# Editing a minibinder against a Brevundimonas transcriptional regulator

Our target was a helix-turn-helix transcriptional regulator from Brevundimonas.

Target sequence: MTDDKPSIVGAPSVFATLCTKQAARLLGCSNRTLEDWRLRGDGPRFLKLGRSVRYRMADLAAFMDKRTFSNTGEALAAY

Starting minibinder: MKKLYAKIFKNFFEIFKELTGEMNPEDAEAFKEFFKEFMRRAKNIPKSEREITKYALRQFLQFLTRFERRKAAKAAAQQ

Computed backbone of the complex, before any changes:
């Protein structure tokens, strides 16, 4: 059984994704807030990689740009 | 303003530590140099705390990109 895995894809994309805990810390909110947003279809864009949820830092930054809204309806209207 | 930068430093440094897994003095110094440059540039821009935070997120993304490229290059050169 050989498990030689050079995992280095050469692209820096791996560093650009964060788990829910890290994303919540970056945004200054709780894990539950971010999870609740995912269930409702609100909040930052995210990636589903099987069972795992990852957030791109660029998508978190974009969400921060739009976070002047205090409710979900206004965020959709900003599109 | 001094409290804002301290908060950003703390949150970003914690994320950086989690992403790198292993933090040696060189990695820590690289983050500190990034943060000093970010603060220098932010002082020249009259922005709200929210705008400074968004600017910091974008600068942090760029730093992580360069950092991972440097780590990948060092790994390739050593083996």
């Amino acid at each position: 059984m050989t498990d030689d895995k050079p995992s280095i894809v050469g692209a820096p994309s791996v560093f650009a994704t964060l788990c829910t805990k890290q994303a919540a810390r970056l945004l200054g909110c709780s894990n539950r807030t971010l999870e609740d947003w995912r269930l409702r279809g609100d909040g930052p864009r995210f990636l589903k990689l099987g069972r795992s949820v990852r957030y791109r830092m660029a998508d978190l930054a974009a969400f921060m740009d739009k976070r002047t809204f205090s409710n979900t309806g206004e965020a959709l209207a900003a599109y | 303003m001094k409290k804002l930068y301290a908060k950003i430093f703390k949150n970003f440094f914690e994320i950086f530590k989690e992403l790198t897994g292993e933090m040696n003095p060189e990695d820590a110094e690289a983050f500190k140099e990034f943060f000093k440059e970010f603060m220098r540039r932010a002082k020249n821009i009259p922005k709200s705390e929210r705008e400074i935070t968004k600017y910091a997120l974008r600068q942090f993304l760029q730093f992580l990109t360069r950092f991972e490229r440097r780590k990948a290059a060092k790994a390739a050169a050593q083996q």

Every structure and outcome here was predicted, and no affinity was measured.

## Candidate 1: L19D and E68D

We began with L19D and E68D. The binder's L19, in helix 1, rested against target L18, while E68, in helix 3, touched target F15 and hydrogen-bonded to its backbone.

The modelled interface deteriorated, so the starting design remained the current lead. No reliable binding arrangement emerged. Aspartate may have brought charge to a greasy contact at 19, or fallen short of the target backbone at 68.

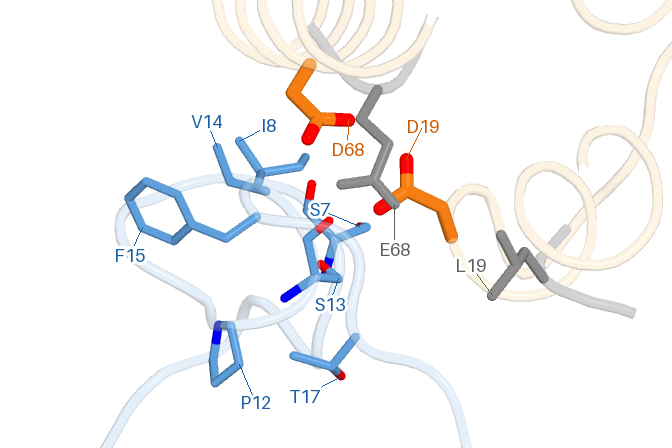
L19D and E68D near target S13, V14 and F15, with old side chains gray, new ones orange and target residues blue. Throughout, dashed lines are the polar contacts of just the one model drawn; the text counts only contacts that most of the models share.

## Candidate 2: N11D and E14W

N11D and E14W replaced two helix 1 residues that leaned on target R25.

The modelled interface held level, and the current lead stayed. Both new residues met R25, and W14 also reached target K21 and Q22. However, binder E18 lost its salt bridge to R25, perhaps cancelling any gain.

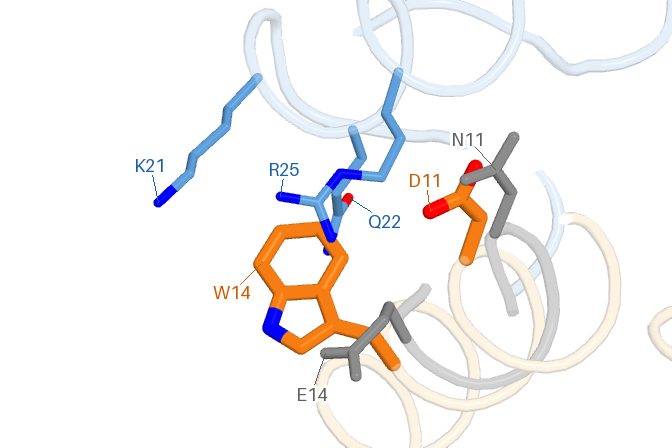
N11D and E14W beside target K21, Q22 and R25.

## Candidate 3: N11L, I15P, L61F and R69I

Next came N11L, I15P, L61F and R69I. N11 had touched target R25, I15 target L26, and L61, in helix 3, target M57 and A58. R69 had no lasting partner.

This set was dropped because the modelled interface deteriorated. The binder could not be placed with confidence. A proline disrupting helix 1 was a plausible cause, though it was never tested alone.

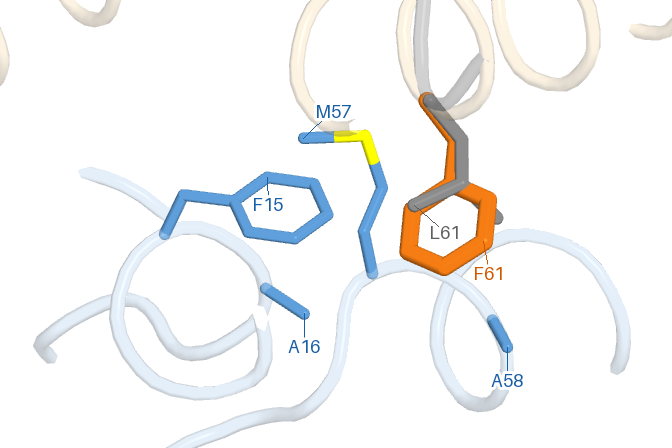
L61F near target M57 and A58, with the variant overlaid on the earlier pose.

## Candidate 4: E14D and L64F

E14D shortened a side chain lying against target R25, and L64F enlarged one in helix 3 that met target F15 and M57.

The modelled interface was about as good as before, so neither edit was kept. The binder shifted: D14 let go, F64 held only M57, and the salt bridges to target R25 and D65 disappeared. The contacts did not explain why this cost so little.

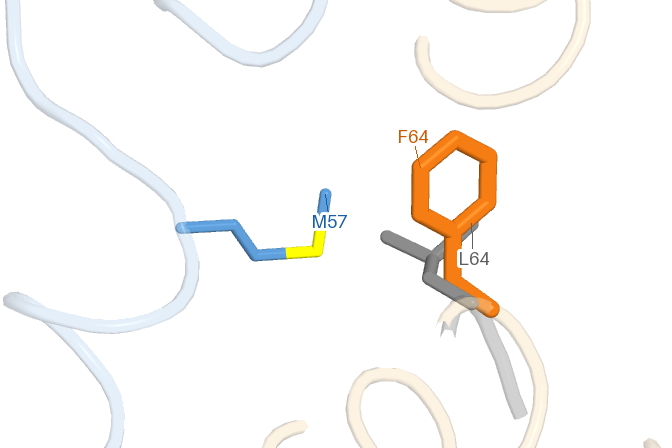
L64F beside target M57, with the old binder overlaid on the new pose.

## Candidate 5: L61I and T65R

In helix 3, L61I reshaped the residue facing target M57 and A58, and T65R replaced one without a stable contact.

The current lead stood, with no real change in the modelled interface's quality. The binder moved, I61 retained only M57, and R65 found no partner. Contact with target A58 seemed dispensable here.

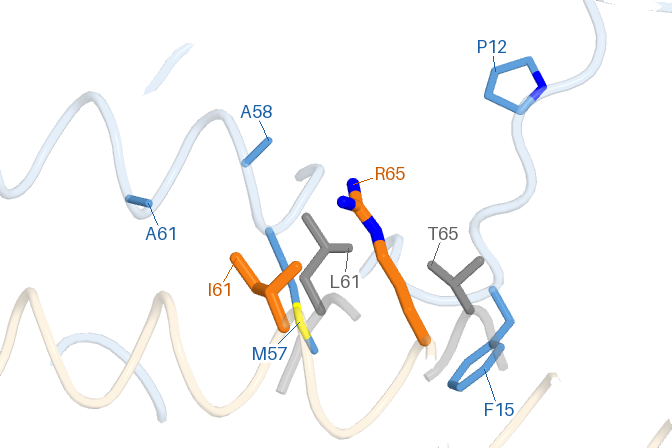
L61I and T65R near target F15, M57 and A58.

## Candidate 6: E14Q

E14Q alone removed the charge from a residue touching target R25.

The modelled interface neither improved nor deteriorated, and the edit was set aside. Q14 still lay against R25, suggesting that this contact needed no negative charge.

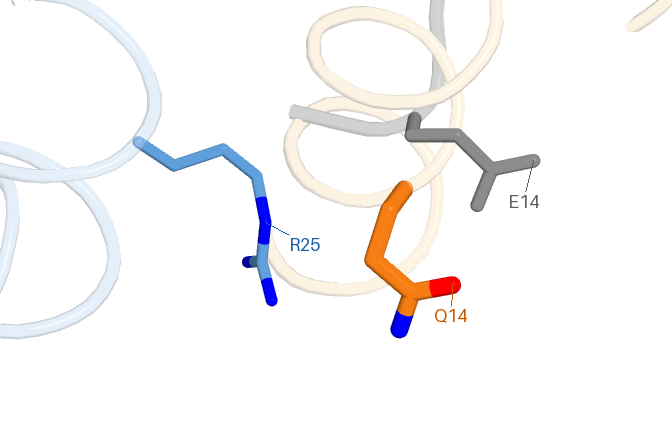
E14Q beside target R25.

## Candidate 7: E14D, E18N, R50P and L57W

This candidate combined E14D, E18N, R50P and L57W. E14 had touched target R25, while E18 formed a salt bridge with it and a hydrogen bond with target Q22. In helix 3, R50 grazed target M64 and R67, and L57 sat on target L26.

The modelled interface deteriorated, leaving the current lead in place. No dependable pose appeared. Lost charge pairing, a helical proline or crowding by tryptophan could each have contributed.

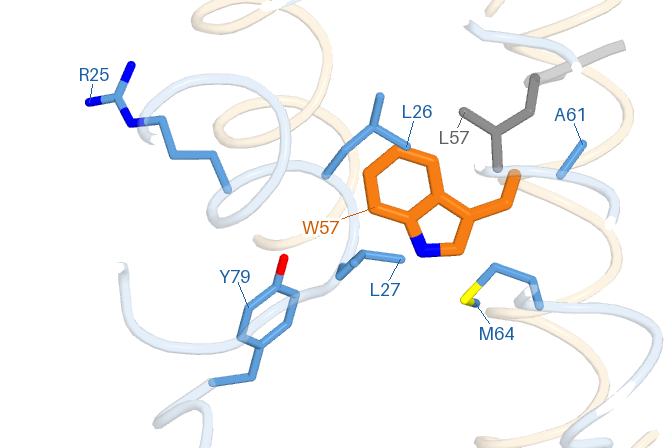
L57W among target L26, L27, A61 and M64.

## Candidate 8: N11L and L64F

N11L returned at the contact with target R25, paired with L64F at the contact with target F15 and M57.

The result was a comparable modelled interface, and neither edit went forward. In a shifted pose, L11 reached target L26 as well as R25, while F64 merely brushed F15. Gain and loss may have balanced.

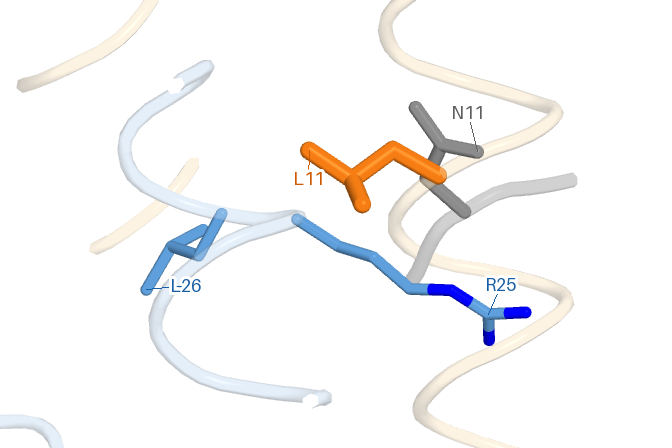
N11L beside target R25 and L26.

## Candidate 9: F60M and L61W

F60M and L61W changed neighbours in helix 3. Both had rested on target M57, and L61 also on target A58.

The modelled interface fared much the same, so the current lead stayed. M60 and W61 kept those partners, suggesting that this patch accepted varied hydrophobic shapes.

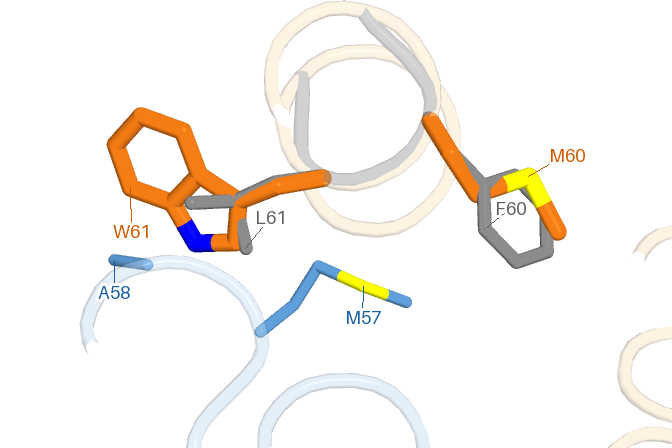
F60M and L61W near target M57 and A58, with the old binder overlaid on the new pose.

## Candidate 10: I15V and L61H

I15V trimmed the residue against target L26, and L61H put a polar ring where leucine had met target M57 and A58.

The modelled interface improved, and this became the current lead. V15 touched target Q22, R25 and L26, H61 kept leucine's partners, and binder L57 gained target L60. The smaller valine may have let the helices settle closer, although neither edit was isolated.

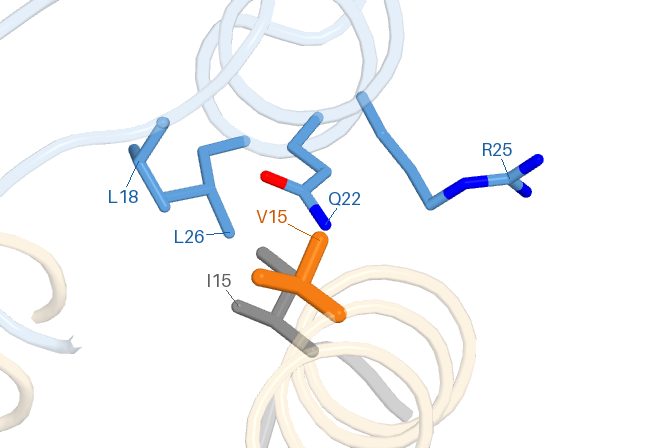
I15V among target L18, Q22, R25 and L26.

## Candidate 11: E14Q, T53R, K54A and L57V

Onto that design came E14Q, T53R, K54A and L57V. E14 had touched target R25. In helix 3, T53 skimmed target L26 and M64, K54 met target M64 and D65, and L57 met target L26 and L60.

All four were carried forward, because the modelled interface improved. Q14 kept R25, and A54 kept M64. R53 stretched across target L27, G28 and M64, while V57 added target A61 to leucine's partners. Longer reach at 53 with less bulk nearby probably suited this surface; E14Q had earlier been neutral alone.

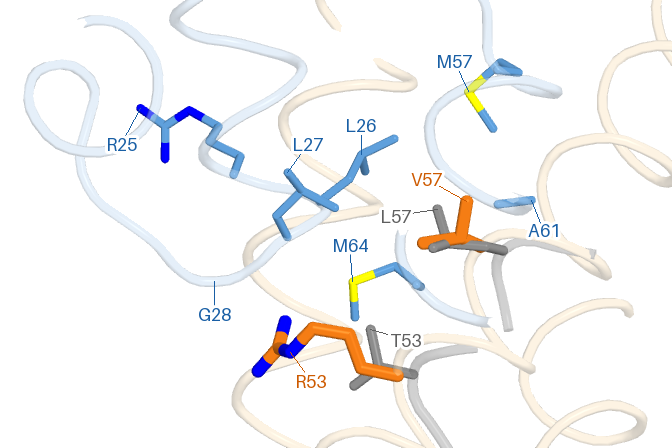
T53R and L57V near target L26, L27, G28, A61 and M64.

## Candidate 12: N11Q

N11Q lengthened the amide side chain resting on target R25.

With this single edit the modelled interface improved, giving us a new current lead. Q11 still touched R25, but other contacts changed. Binder E18 regained its salt bridge to R25, and binder R53 hydrogen-bonded to the backbone of target R25 and L26. Meanwhile, binder L64 lost target F15, and binder E68 lost a hydrogen bond to target S13. Glutamine apparently helped indirectly, by adjusting the fit around R25.

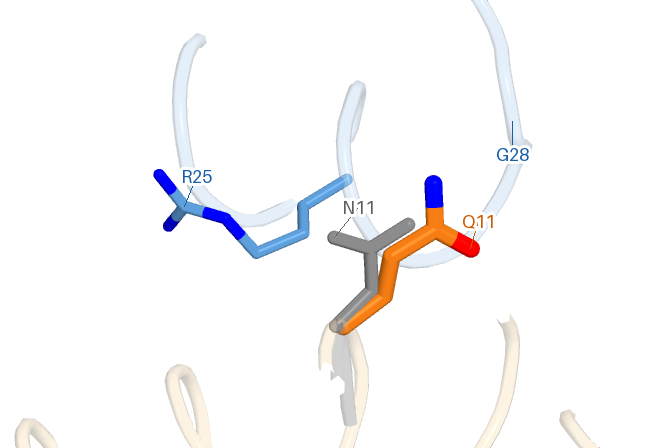
N11Q near target R25 and G28, with the old binder overlaid on the new pose.

## Candidate 13: T20N and Y55T

T20N altered a helix 1 residue that grazed target G10, and Y55T a helix 3 residue with no regular partner.

The modelled interface stayed level, and the current lead was retained. N20 brushed target F15. Binder L64 recovered F15, while binder E68 traded contacts around target P12 and S13. Both edited positions seemed peripheral.

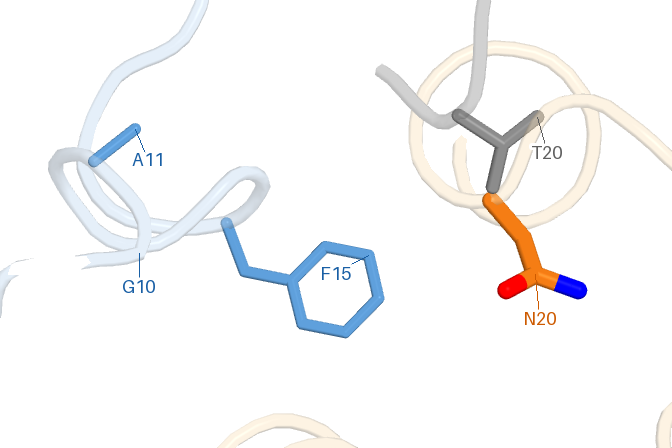
T20N near target G10, A11 and F15.

## Candidate 14: E18D, A54Y, R58Y and H61M

Here the edits were E18D, A54Y, R58Y and H61M. E18 had bonded to target Q22 and R25, and A54 had touched target M64. R58 formed a salt bridge with target D65 and lay against target Y79, while H61 met target M57 and A58.

The modelled interface deteriorated sharply, and the set was discarded. D18 scarcely reached its partners, Y58 held nothing steadily, and binder V57 lost target L60. Y54 added target R67, and M61 added target A61. Losing the charge pairs on both helices likely outweighed that packing, though no single edit could be blamed.

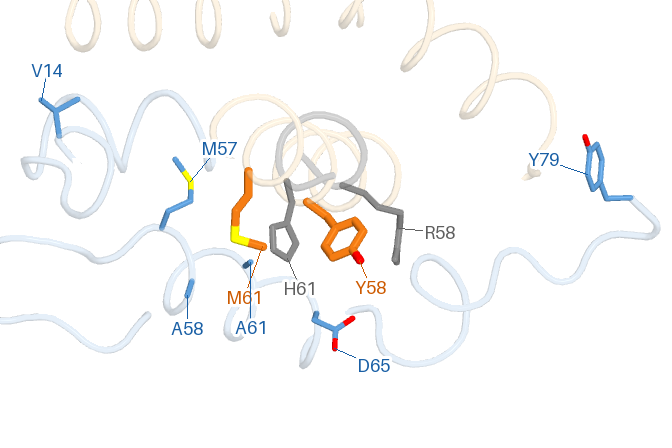
R58Y and H61M near target M57, A61, D65 and Y79.

## Candidate 15: F12Y, E22D, E51Q and F67M

Then came F12Y, E22D, E51Q and F67M. F12, in helix 1, had rested on target L26, and E51, in helix 3, on target T68. Neither loop residue E22 nor helix 3 residue F67 had a consistent contact.

The modelled interface was no better or worse, so the edits were left behind. Y12 added a hydrogen bond to the L26 backbone, Q51 kept T68, M67 reached target F15, and D22 stayed free. Binder R53 lost target M64, possibly offsetting the gains.

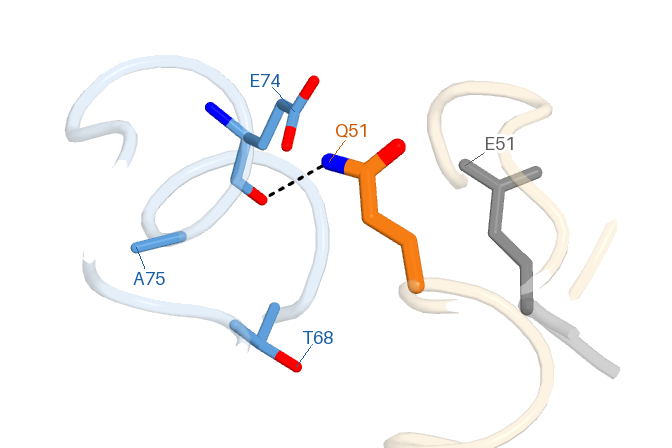
E51Q near target T68, E74 and A75.

## Candidate 16: A28V and P46F

A28V, in helix 2, and P46F, in the loop before helix 3, replaced residues with no lasting hold on the target.

The modelled interface improved, and both joined the current lead. V28 still had no partner, but F46 and binder E51 now met target F69. Binder E68 lost a hydrogen bond to the backbone of target S13. Aromatic packing offered the likeliest explanation, though valine could have influenced the binder's fold.

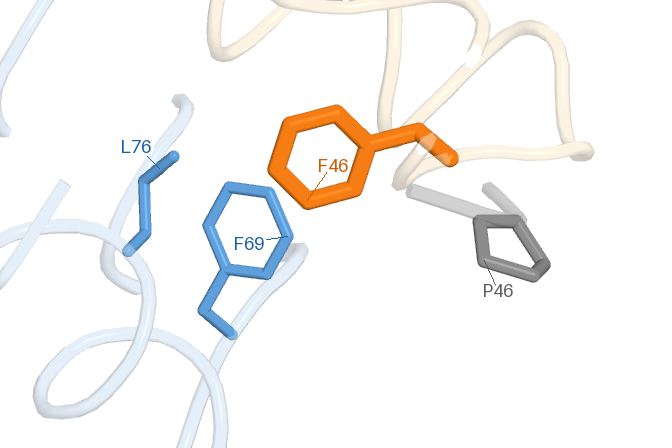
P46F near target F69 and L76, with the old binder overlaid on the new pose.

## The combined edits: N11Q, E14Q, I15V, A28V, P46F, T53R, K54A, L57V and L61H

Candidate 16 was the best overall. Its modelled interface was confidently predicted and had improved greatly over the start.

Final sequence: MKKLYAKIFKQFFQVFKELTGEMNPEDVEAFKEFFKEFMRRAKNIFKSEREIRAYAVRQFHQFLTRFERRKAAKAAAQQ

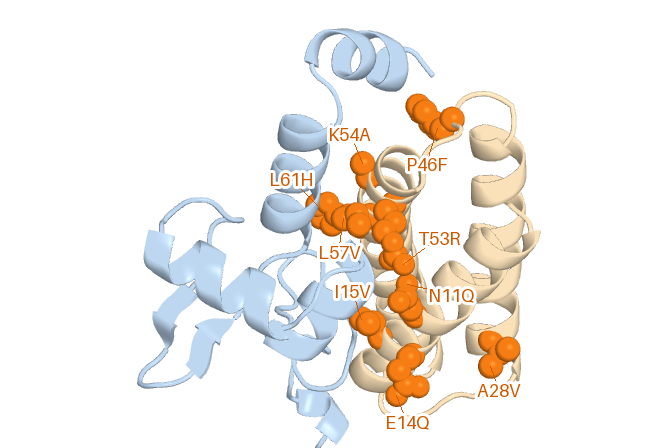
The final complex, with the target pale blue, the binder pale orange and side chains that differ from the start as orange spheres.

So what did this target want? On binder helix 1, the predictions favored a close fit around target Q22, R25 and L26: glutamine at 11, an aromatic at 12, compact valine at 15 and glutamate's reach at 18. Leucine at 19 covered target L18.

On helix 3, they favored arginine at 53 for the target backbone, small residues at 54 and 57 against target M64 and L26 respectively, and arginine at 58 for target D65. Binder positions 60, 61 and 64 covered target M57 and tolerated several nonpolar or aromatic shapes. An aromatic at loop position 46 extended the interface to target F69.

The predictions disfavored sets that put proline in a helix, shortened E18, replaced R58, or placed aspartate at 19 and 68. Most of these preferences came from combined edits; only N11Q improved the modelled interface when tested alone.